Side-chain chemistry of a minibinder against a DUF3887 domain

The site on this DUF3887 domain-containing protein, from an Ignavibacteria bacterium, poses a mixed chemical problem. Lysines, arginines and acids lie among nonpolar side chains, so a binder must cover hydrophobic surface without depriving the neighbouring charges of water or partners. All structures and binding effects described here are computed, and none is measured.

Target sequence: MNKFLLVIIVFSVSIFAQSNDERLTESIENLFAVSKQRDYTKVCDLIAYTGSDETRYLSAKLNAKNNYELQQAERIAKKIKAYVDISDSYEITSTDMVKEEDKEFLHAKIEFKSGKQILEVVFKFVEINEVLLLVEID

Starting minibinder sequence: SAAEEFIEEVDEDIDDEETKEVLKEEVEQLRRAMESDDDDEEEIDELFKKVFERVLATGNEELVKLLINIRAE

A model of the two together, with the target as the first chain:
């Protein structure tokens, strides 16, 4: 039995695969960073389109050249910045995969901590081209 | 508006008249700063944190969420 070959194959798959928790953490950190920077063009790159164009619906990011979509990104970024600004820290406390109408969503529960107060907020993501993009904040 | 919703919730949930009046005044200061042509983000951030600290002292989570919505406008 070629155990050395089996170890190489398993190791290689692990190297190229990224867990949902790692991808989620990366997406949240990027989204929070660009929101704090007020870089609304880059915020568009991290938000999924949910408008009336069915070819783009949950299949594309926001388009920063569209003023309505840029304004949507601005409102979302301001909300994120407000949560970050009032908090000492945040933590992703749970994740849940939810299926809706043949689409899968990743729900991240984030706790924003300010002194003794904890604000629990759910961030909903969809995967587009192997990147998790924000759909909504609840 | 989000500021109107905040004020309505203060009227419903806050019993102490002094706290109620201060919350309304501080939210109005924040709203005016956000609507100003000066676009002074440092002033807005300071006013927001001031209102947030007062809301936090009430222990009212609904007011916190409404305040976040004001800042997001």
């Amino acid at each position: 039995m070629n155990k050395f070959l089996l170890v190489i194959i398993v190791f290689s798959v692990s190297i190229f695969a990224q867990s949902n928790d790692e991808r989620l953490t990366e997406s949240i950190e990027n989204l929070f960073a660009v929101s704090k920077q007020r870089d609304y063009t880059k915020v568009c790159d991290l938000i999924a389109y949910t408008g009336s164009d069915e070819t783009r619906y949950l299949s594309a990011k926001l388009n920063a050249k569209n003023n309505y979509e840029l304004q949507q990104a601005e409102r979302i970024a301001k909300k994120i910045k407000a949560y970050v600004d009032i908090s000492d820290s945040y933590e992703i406390t749970s994740t849940d995969m939810v299926k809706e109408e043949d689409k899968e969503f990743l729900h991240a529960k984030i706790e924003f901590k300010s002194g003794k107060q904890i604000l629990e907020v759910v961030f909903k993501f969809v995967e587009i081209n192997e990147v998790l993009l924000l759909v909504e904040i609840d | 508006s989000a500021a109107e919703e905040f004020i309505e919730e203060v009227d419903e949930d806050i019993d102490d008249e002094e706290t109620k009046e201060v919350l309304k005044e501080e939210v109005e200061q924040l709203r005016r700063a956000m609507e100003s042509d000066d676009d002074d983000e440092e002033e807005i951030d300071e006013l927001f944190k001031k209102v947030f600290e007062r809301v936090l002292a009430t222990g009212n989570e609904e007011l916190v969420k409404l305040l976040i919505n004001i800042r997001a406008e």

The 73-residue binder meets the target with its third and fourth helices. Every substitution is in the binder, and each candidate is built on the best design so far.

1. The binder with methionine in place of Glu73 is predicted to be comparable to the starting design. Glutamate at this terminal position only grazes target Lys78, whereas the methionine hydrogen-bonds to it through the backbone, which requires no particular side chain. Glu73 stays.

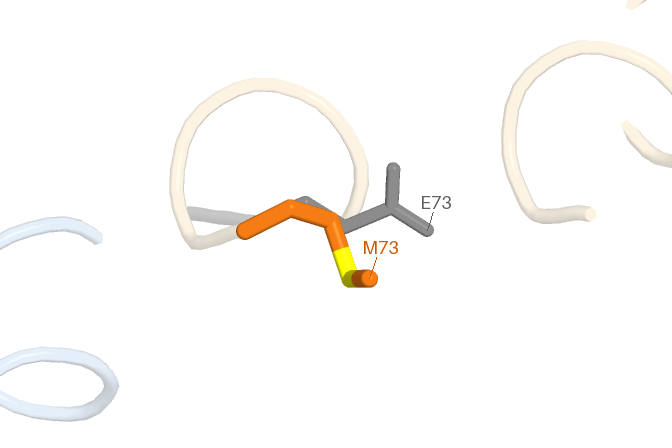
Methionine in place of Glu73, with the old side chain gray and the new one orange; target residues, blue in the close-ups, are too distant to appear here. Here and below, any dashes link polar atoms that lie close in one sampled model; the text counts only contacts that most of the models share.

2. Modelling places leucine in place of Ile68 far below the best design so far. From helix 4, isoleucine rests against target Lys79, Ala82 and Tyr83, while the leucine candidate has no reliable pose. Since the two are isomers, this patch probably selects for shape as well as hydrophobicity. Ile68 is retained.

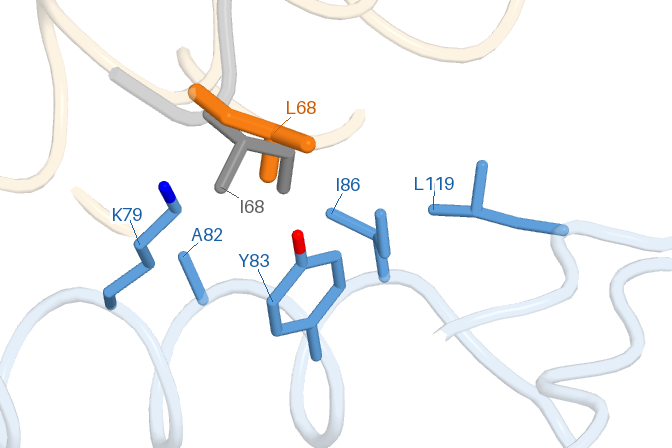
Leucine in place of Ile68, beside target Lys79, Ala82, Tyr83, Ile86 and Leu119.

3. With leucine in place of Phe48, lysine in place of Leu56 and Glu73, and arginine in place of Lys65, the binder is expected to rank alongside the best design so far. Leu48 keeps target Ala82 but loses Ile86, and binder Glu41 and Asn69 lose polar contacts. Lys56 hydrogen-bonds to target Ser114 and Arg65 to the target's Glu120 backbone, while Lys73 finds no partner. Gains and losses may cancel, and none of the substitutions is kept.

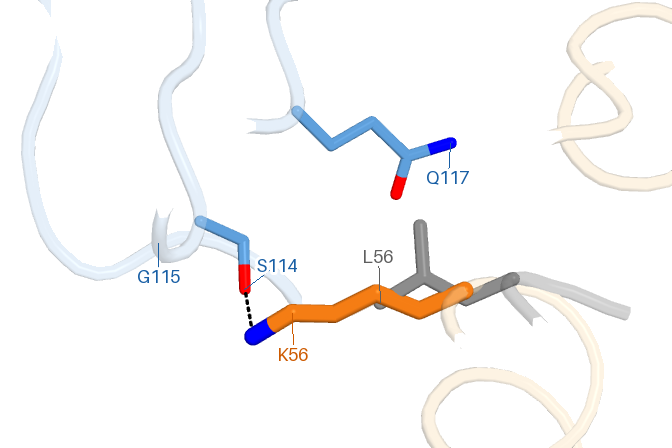
Lysine in place of Leu56, near target Ser114, Gly115 and Gln117.

4. Leucine in place of Phe52, with aspartate in place of Glu61, gives a weaker predicted binder. Previously Phe52, in helix 3, lies against target Ile86, and Glu61, in helix 4, brushes target Gln117. No dependable pose emerges. The lost ring is a plausible but unisolated cause, and both substitutions are dropped.

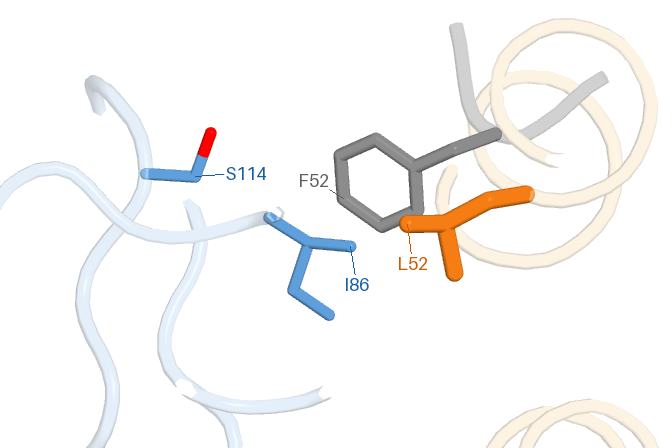
Leucine in place of Phe52, near target Ile86 and Ser114.

5. Calculation puts lysine in place of Glu62 level with the best design so far. Neither side chain at this helix 4 position makes lasting contact with the target, which probably explains why charge reversal matters little. Glu62 stays.

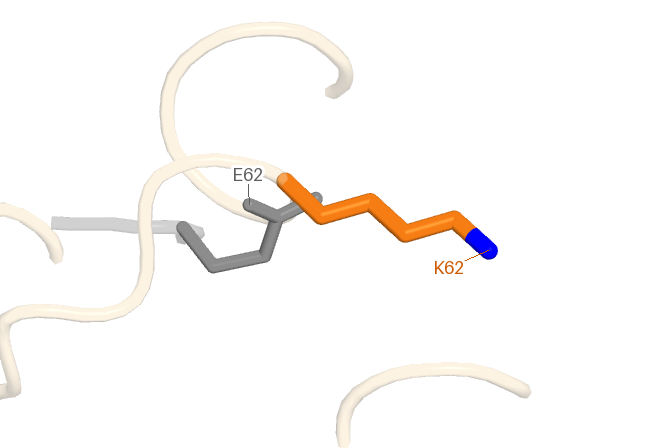
Lysine in place of Glu62, with no target residue near enough to draw.

6. With asparagine in place of Lys49 and tryptophan in place of Ala72, the binder is predicted to rank about where it did. Asn49 gives up a faint contact with target Asp85, and Trp72 meets target Lys78 and Lys79, as alanine does. The pose shifts, adding contacts with target Leu119 and Glu120 but breaking salt bridges to target Arg38 and Lys81. This apparently even exchange is not adopted.

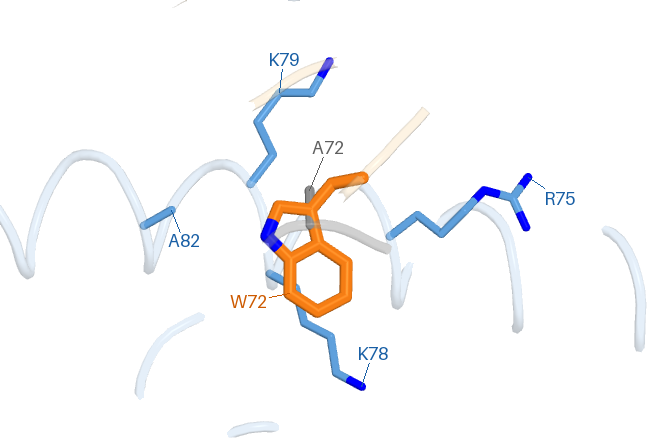
Tryptophan in place of Ala72, beside target Arg75, Lys78, Lys79 and Ala82.

7. The binder with lysine in place of Asp45, phenylalanine in place of Lys49, isoleucine in place of Val64 and methionine in place of Ile68 is predicted to be far weaker. Its pose is uncertain. Lysine replaces an acid that pairs with target Arg38 and Lys81, inviting repulsion, and the side chains against target Leu119 and Tyr83 change shape. No single cause is established, and all are discarded.

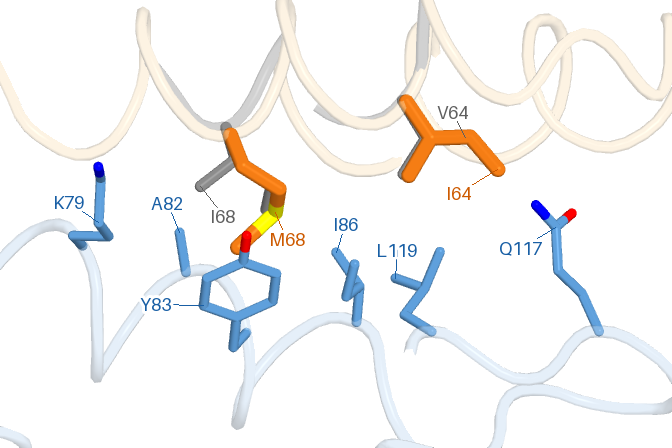
Methionine in place of Ile68 and isoleucine in place of Val64, overlaid on the earlier pose near target Lys79, Ala82, Tyr83 and Leu119.

8. Modelling sets valine in place of Leu56 level with the best design so far. The shorter helix 3 side chain no longer reaches target Gln117, and binder Ala72 loses target Lys78, suggesting that neither contact contributes much. Leu56 remains.

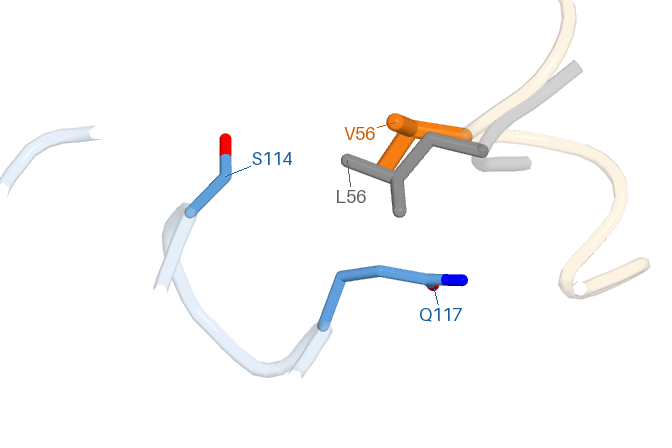
Valine in place of Leu56, near target Ser114 and Gln117.

9. With tyrosine in place of Phe52, the binder is expected to rank far above the best design so far. The ring still covers target Ile86, but now also rests against target Ser114 and hydrogen-bonds to it. The added hydroxyl seems to suit this boundary between a nonpolar helix face and a polar strand. Tyr52 is carried forward.

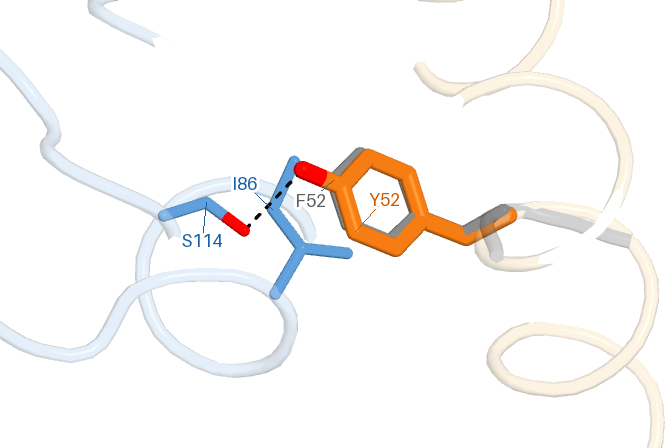
Tyrosine in place of Phe52, beside target Ile86 and Ser114.

10. Glutamate in place of Asp45, with phenylalanine in place of Lys49, yields a comparable predicted binder. Glu45 preserves the salt bridge to target Lys81 and remains near the like-charged target Asp85. Phe49 lies against target Asp85 and Ile86, and Tyr52 gains a hydrogen bond to target Gln117, but binder Phe48 leaves target Ala82. The pair is not kept.

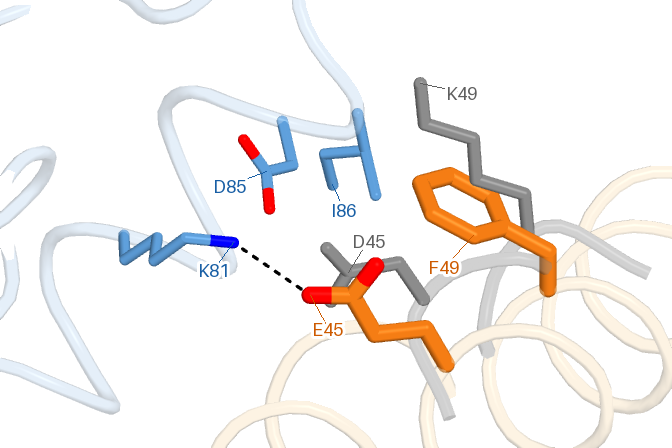
Glutamate in place of Asp45 and phenylalanine in place of Lys49, near target Lys81, Asp85 and Ile86.

11. Calculation places glutamate in place of Asp45, on its own, below the best design so far. Both acids pair with target Lys81 and sit near target Asp85, so the contacts do not explain the decline. Comparison with the preceding candidate suggests that Phe49 offsets it. Asp45 stays.

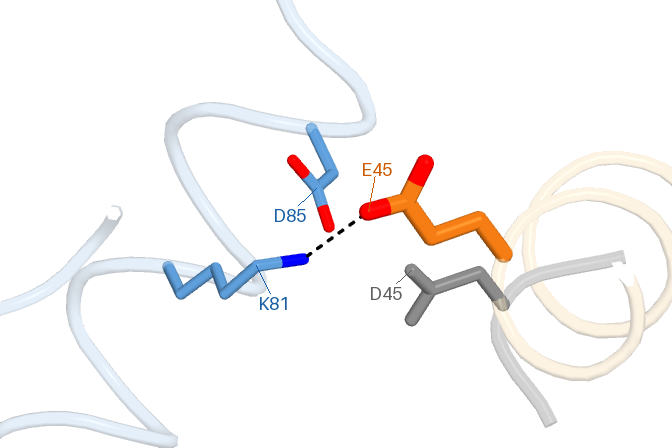
Glutamate in place of Asp45, near target Lys81 and Asp85.

12. With phenylalanine in place of Lys49 and proline in place of Ala57, the binder is predicted to rank above the best design so far. Both lie in helix 3. Phe49 only skims target Asp85, as lysine does, and position 57 remains out of contact. Elsewhere, Tyr52 hydrogen-bonds to target Gln117, binder Arg71 moves away from the like-charged target Lys81, and binder Val64 loses target Leu119. The benefit may be indirect, and both substitutions are kept.

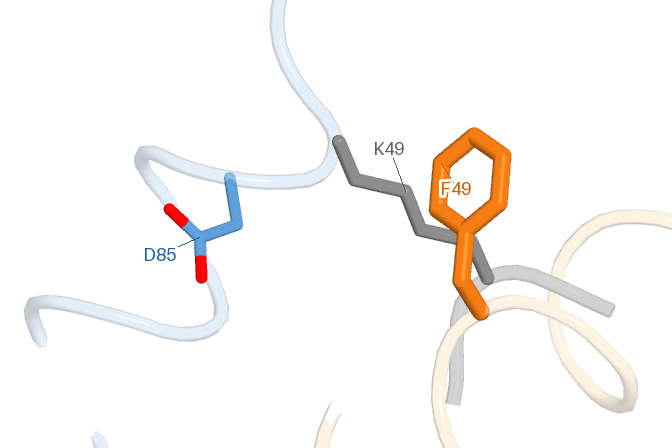
Phenylalanine in place of Lys49, near target Asp85.

13. The binder with asparagine in place of Ser36, aspartate in place of Glu42, glutamate in place of Asp45 and leucine in place of Arg71 is predicted to be stronger. Asp42 adds a salt bridge to target Arg38, Glu45 maintains those to target Arg38 and Lys81, and Asn36, in a loop, stays out of contact. Leu71 makes little contact but removes a positive charge near target Arg38 and Lys78. Binder Glu41 gains a hydrogen bond to target Tyr40, and Val64 regains target Leu119. Better charge matching is a reasonable inference for the set, which is adopted whole.

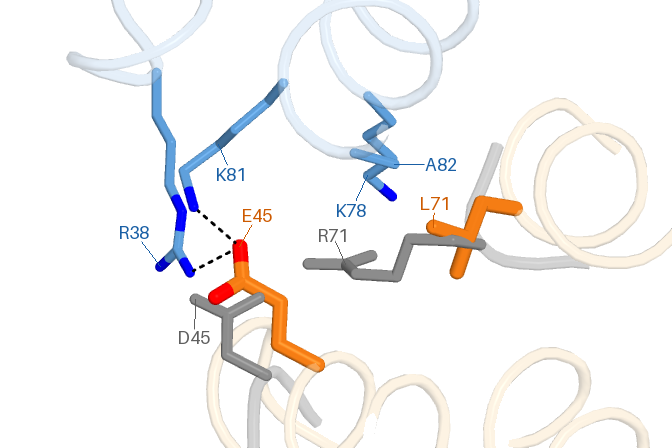
Glutamate in place of Asp45 and leucine in place of Arg71, near target Arg38, Lys78, Lys81 and Ala82.

14. Modelling puts the combination of lysine in place of Tyr52, isoleucine in place of Leu56, methionine in place of Glu61 and phenylalanine in place of Glu73 far below the best design so far. Lys52 still touches target Ile86, but hydrogen-bonds to the target's Asp85 backbone instead of Gln117. Ile56 and Met61 engage target Gln117, while Phe73 finds no partner. Binder Phe48, Phe49 and Val64 each lose a nonpolar contact. Disrupted packing around the missing ring may be responsible, and the set is rejected.

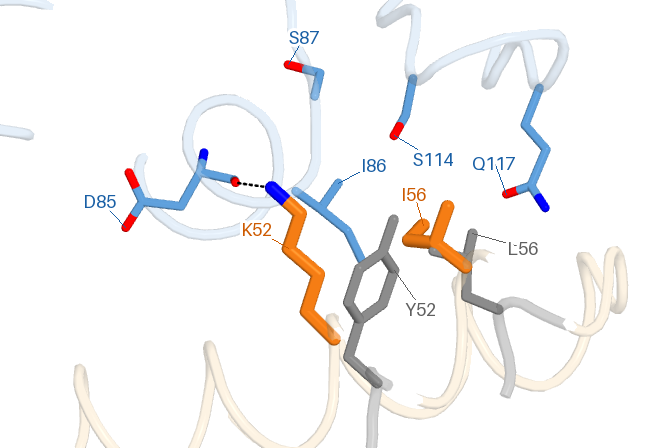
Lysine in place of Tyr52 and isoleucine in place of Leu56, near target Asp85, Ile86, Ser114 and Gln117.

15. With aspartate in place of Glu45 and Phe49, leucine in place of Phe48 and phenylalanine in place of Tyr52, the binder is expected to rank far lower. Positions 45, 48 and 49 all disengage, and binder Asp42 loses target Arg38. Phe52 keeps target Ile86 but lacks the hydroxyl that bonds to target Gln117. Much of helix 3 thus lets go, perhaps partly because Asp49 brings an acid near target Asp85. None is retained.

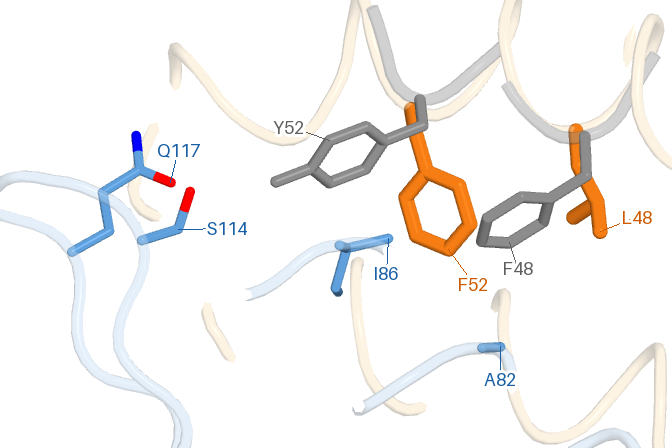
Phenylalanine in place of Tyr52 and leucine in place of Phe48, near target Ala82, Ile86, Ser114 and Gln117.

16. The binder with alanine in place of Glu45, isoleucine in place of Val64, tyrosine in place of Asn69 and arginine in place of Glu73 is predicted to be far weaker. No trustworthy pose is found. Alanine cannot pair with target Arg38 and Lys81, and the other substitutions alter the residues facing target Leu119, Lys79 and Arg75. Their effects cannot be separated, and all are dropped.

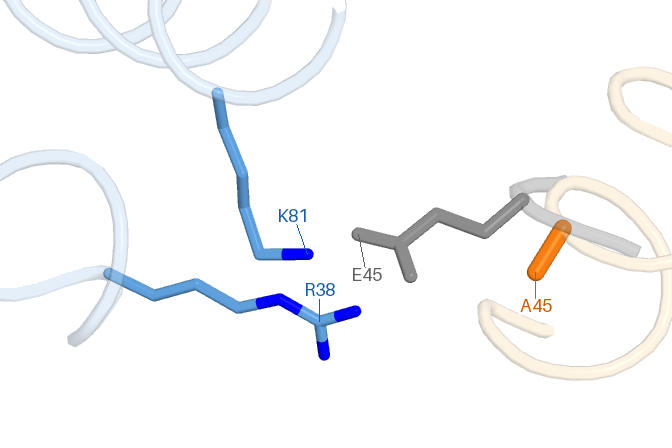
Alanine in place of Glu45, overlaid on the earlier pose near target Arg38 and Lys81.

The best design overall is candidate 13, which carries Asn36, Asp42, Glu45, Phe49, Tyr52, Pro57 and Leu71. It is predicted to bind far better than the starting design, with a confidently modelled interface.

Final sequence: SAAEEFIEEVDEDIDDEETKEVLKEEVEQLRRAMENDDDDEDEIEELFFKVYERVLPTGNEELVKLLINILAE

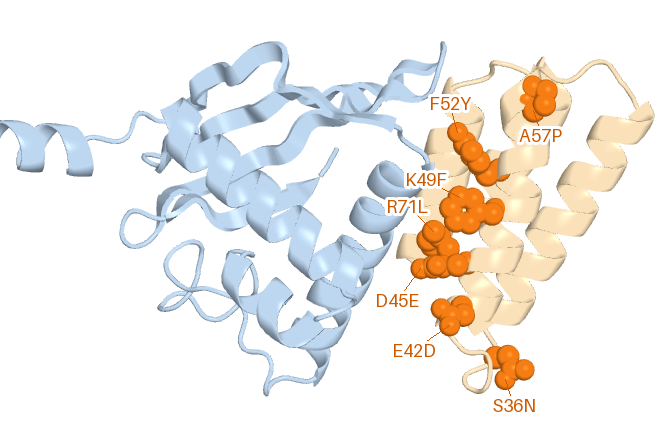
The final complex, with the target pale blue, the binder pale orange and side chains that differ from the start as orange spheres.

The predictions favor an aromatic face on binder helix 3, with Phe48, Phe49 and Tyr52 gathered around target Ile86. Tyrosine at 52 has the clearest support, probably because its hydroxyl reaches target Ser114 or Gln117. Acids at binder positions 41, 42 and 45 complement target Arg38, with 45 also serving target Lys81, although the preferred length at 45 depends on context. On helix 4, the models favor isoleucine at 68 against target Lys79, Ala82 and Tyr83, supported by Val64 on target Leu119 and Asn69 bonded to target Lys79. An uncharged residue at 71 appears suitable, while binder positions 56, 62 and 73 tolerate the single substitutions tried. The predictions argue against leucine at 68 and, on evidence from combined substitutions, against removing the tyrosine at 52 or the negative charge at 45.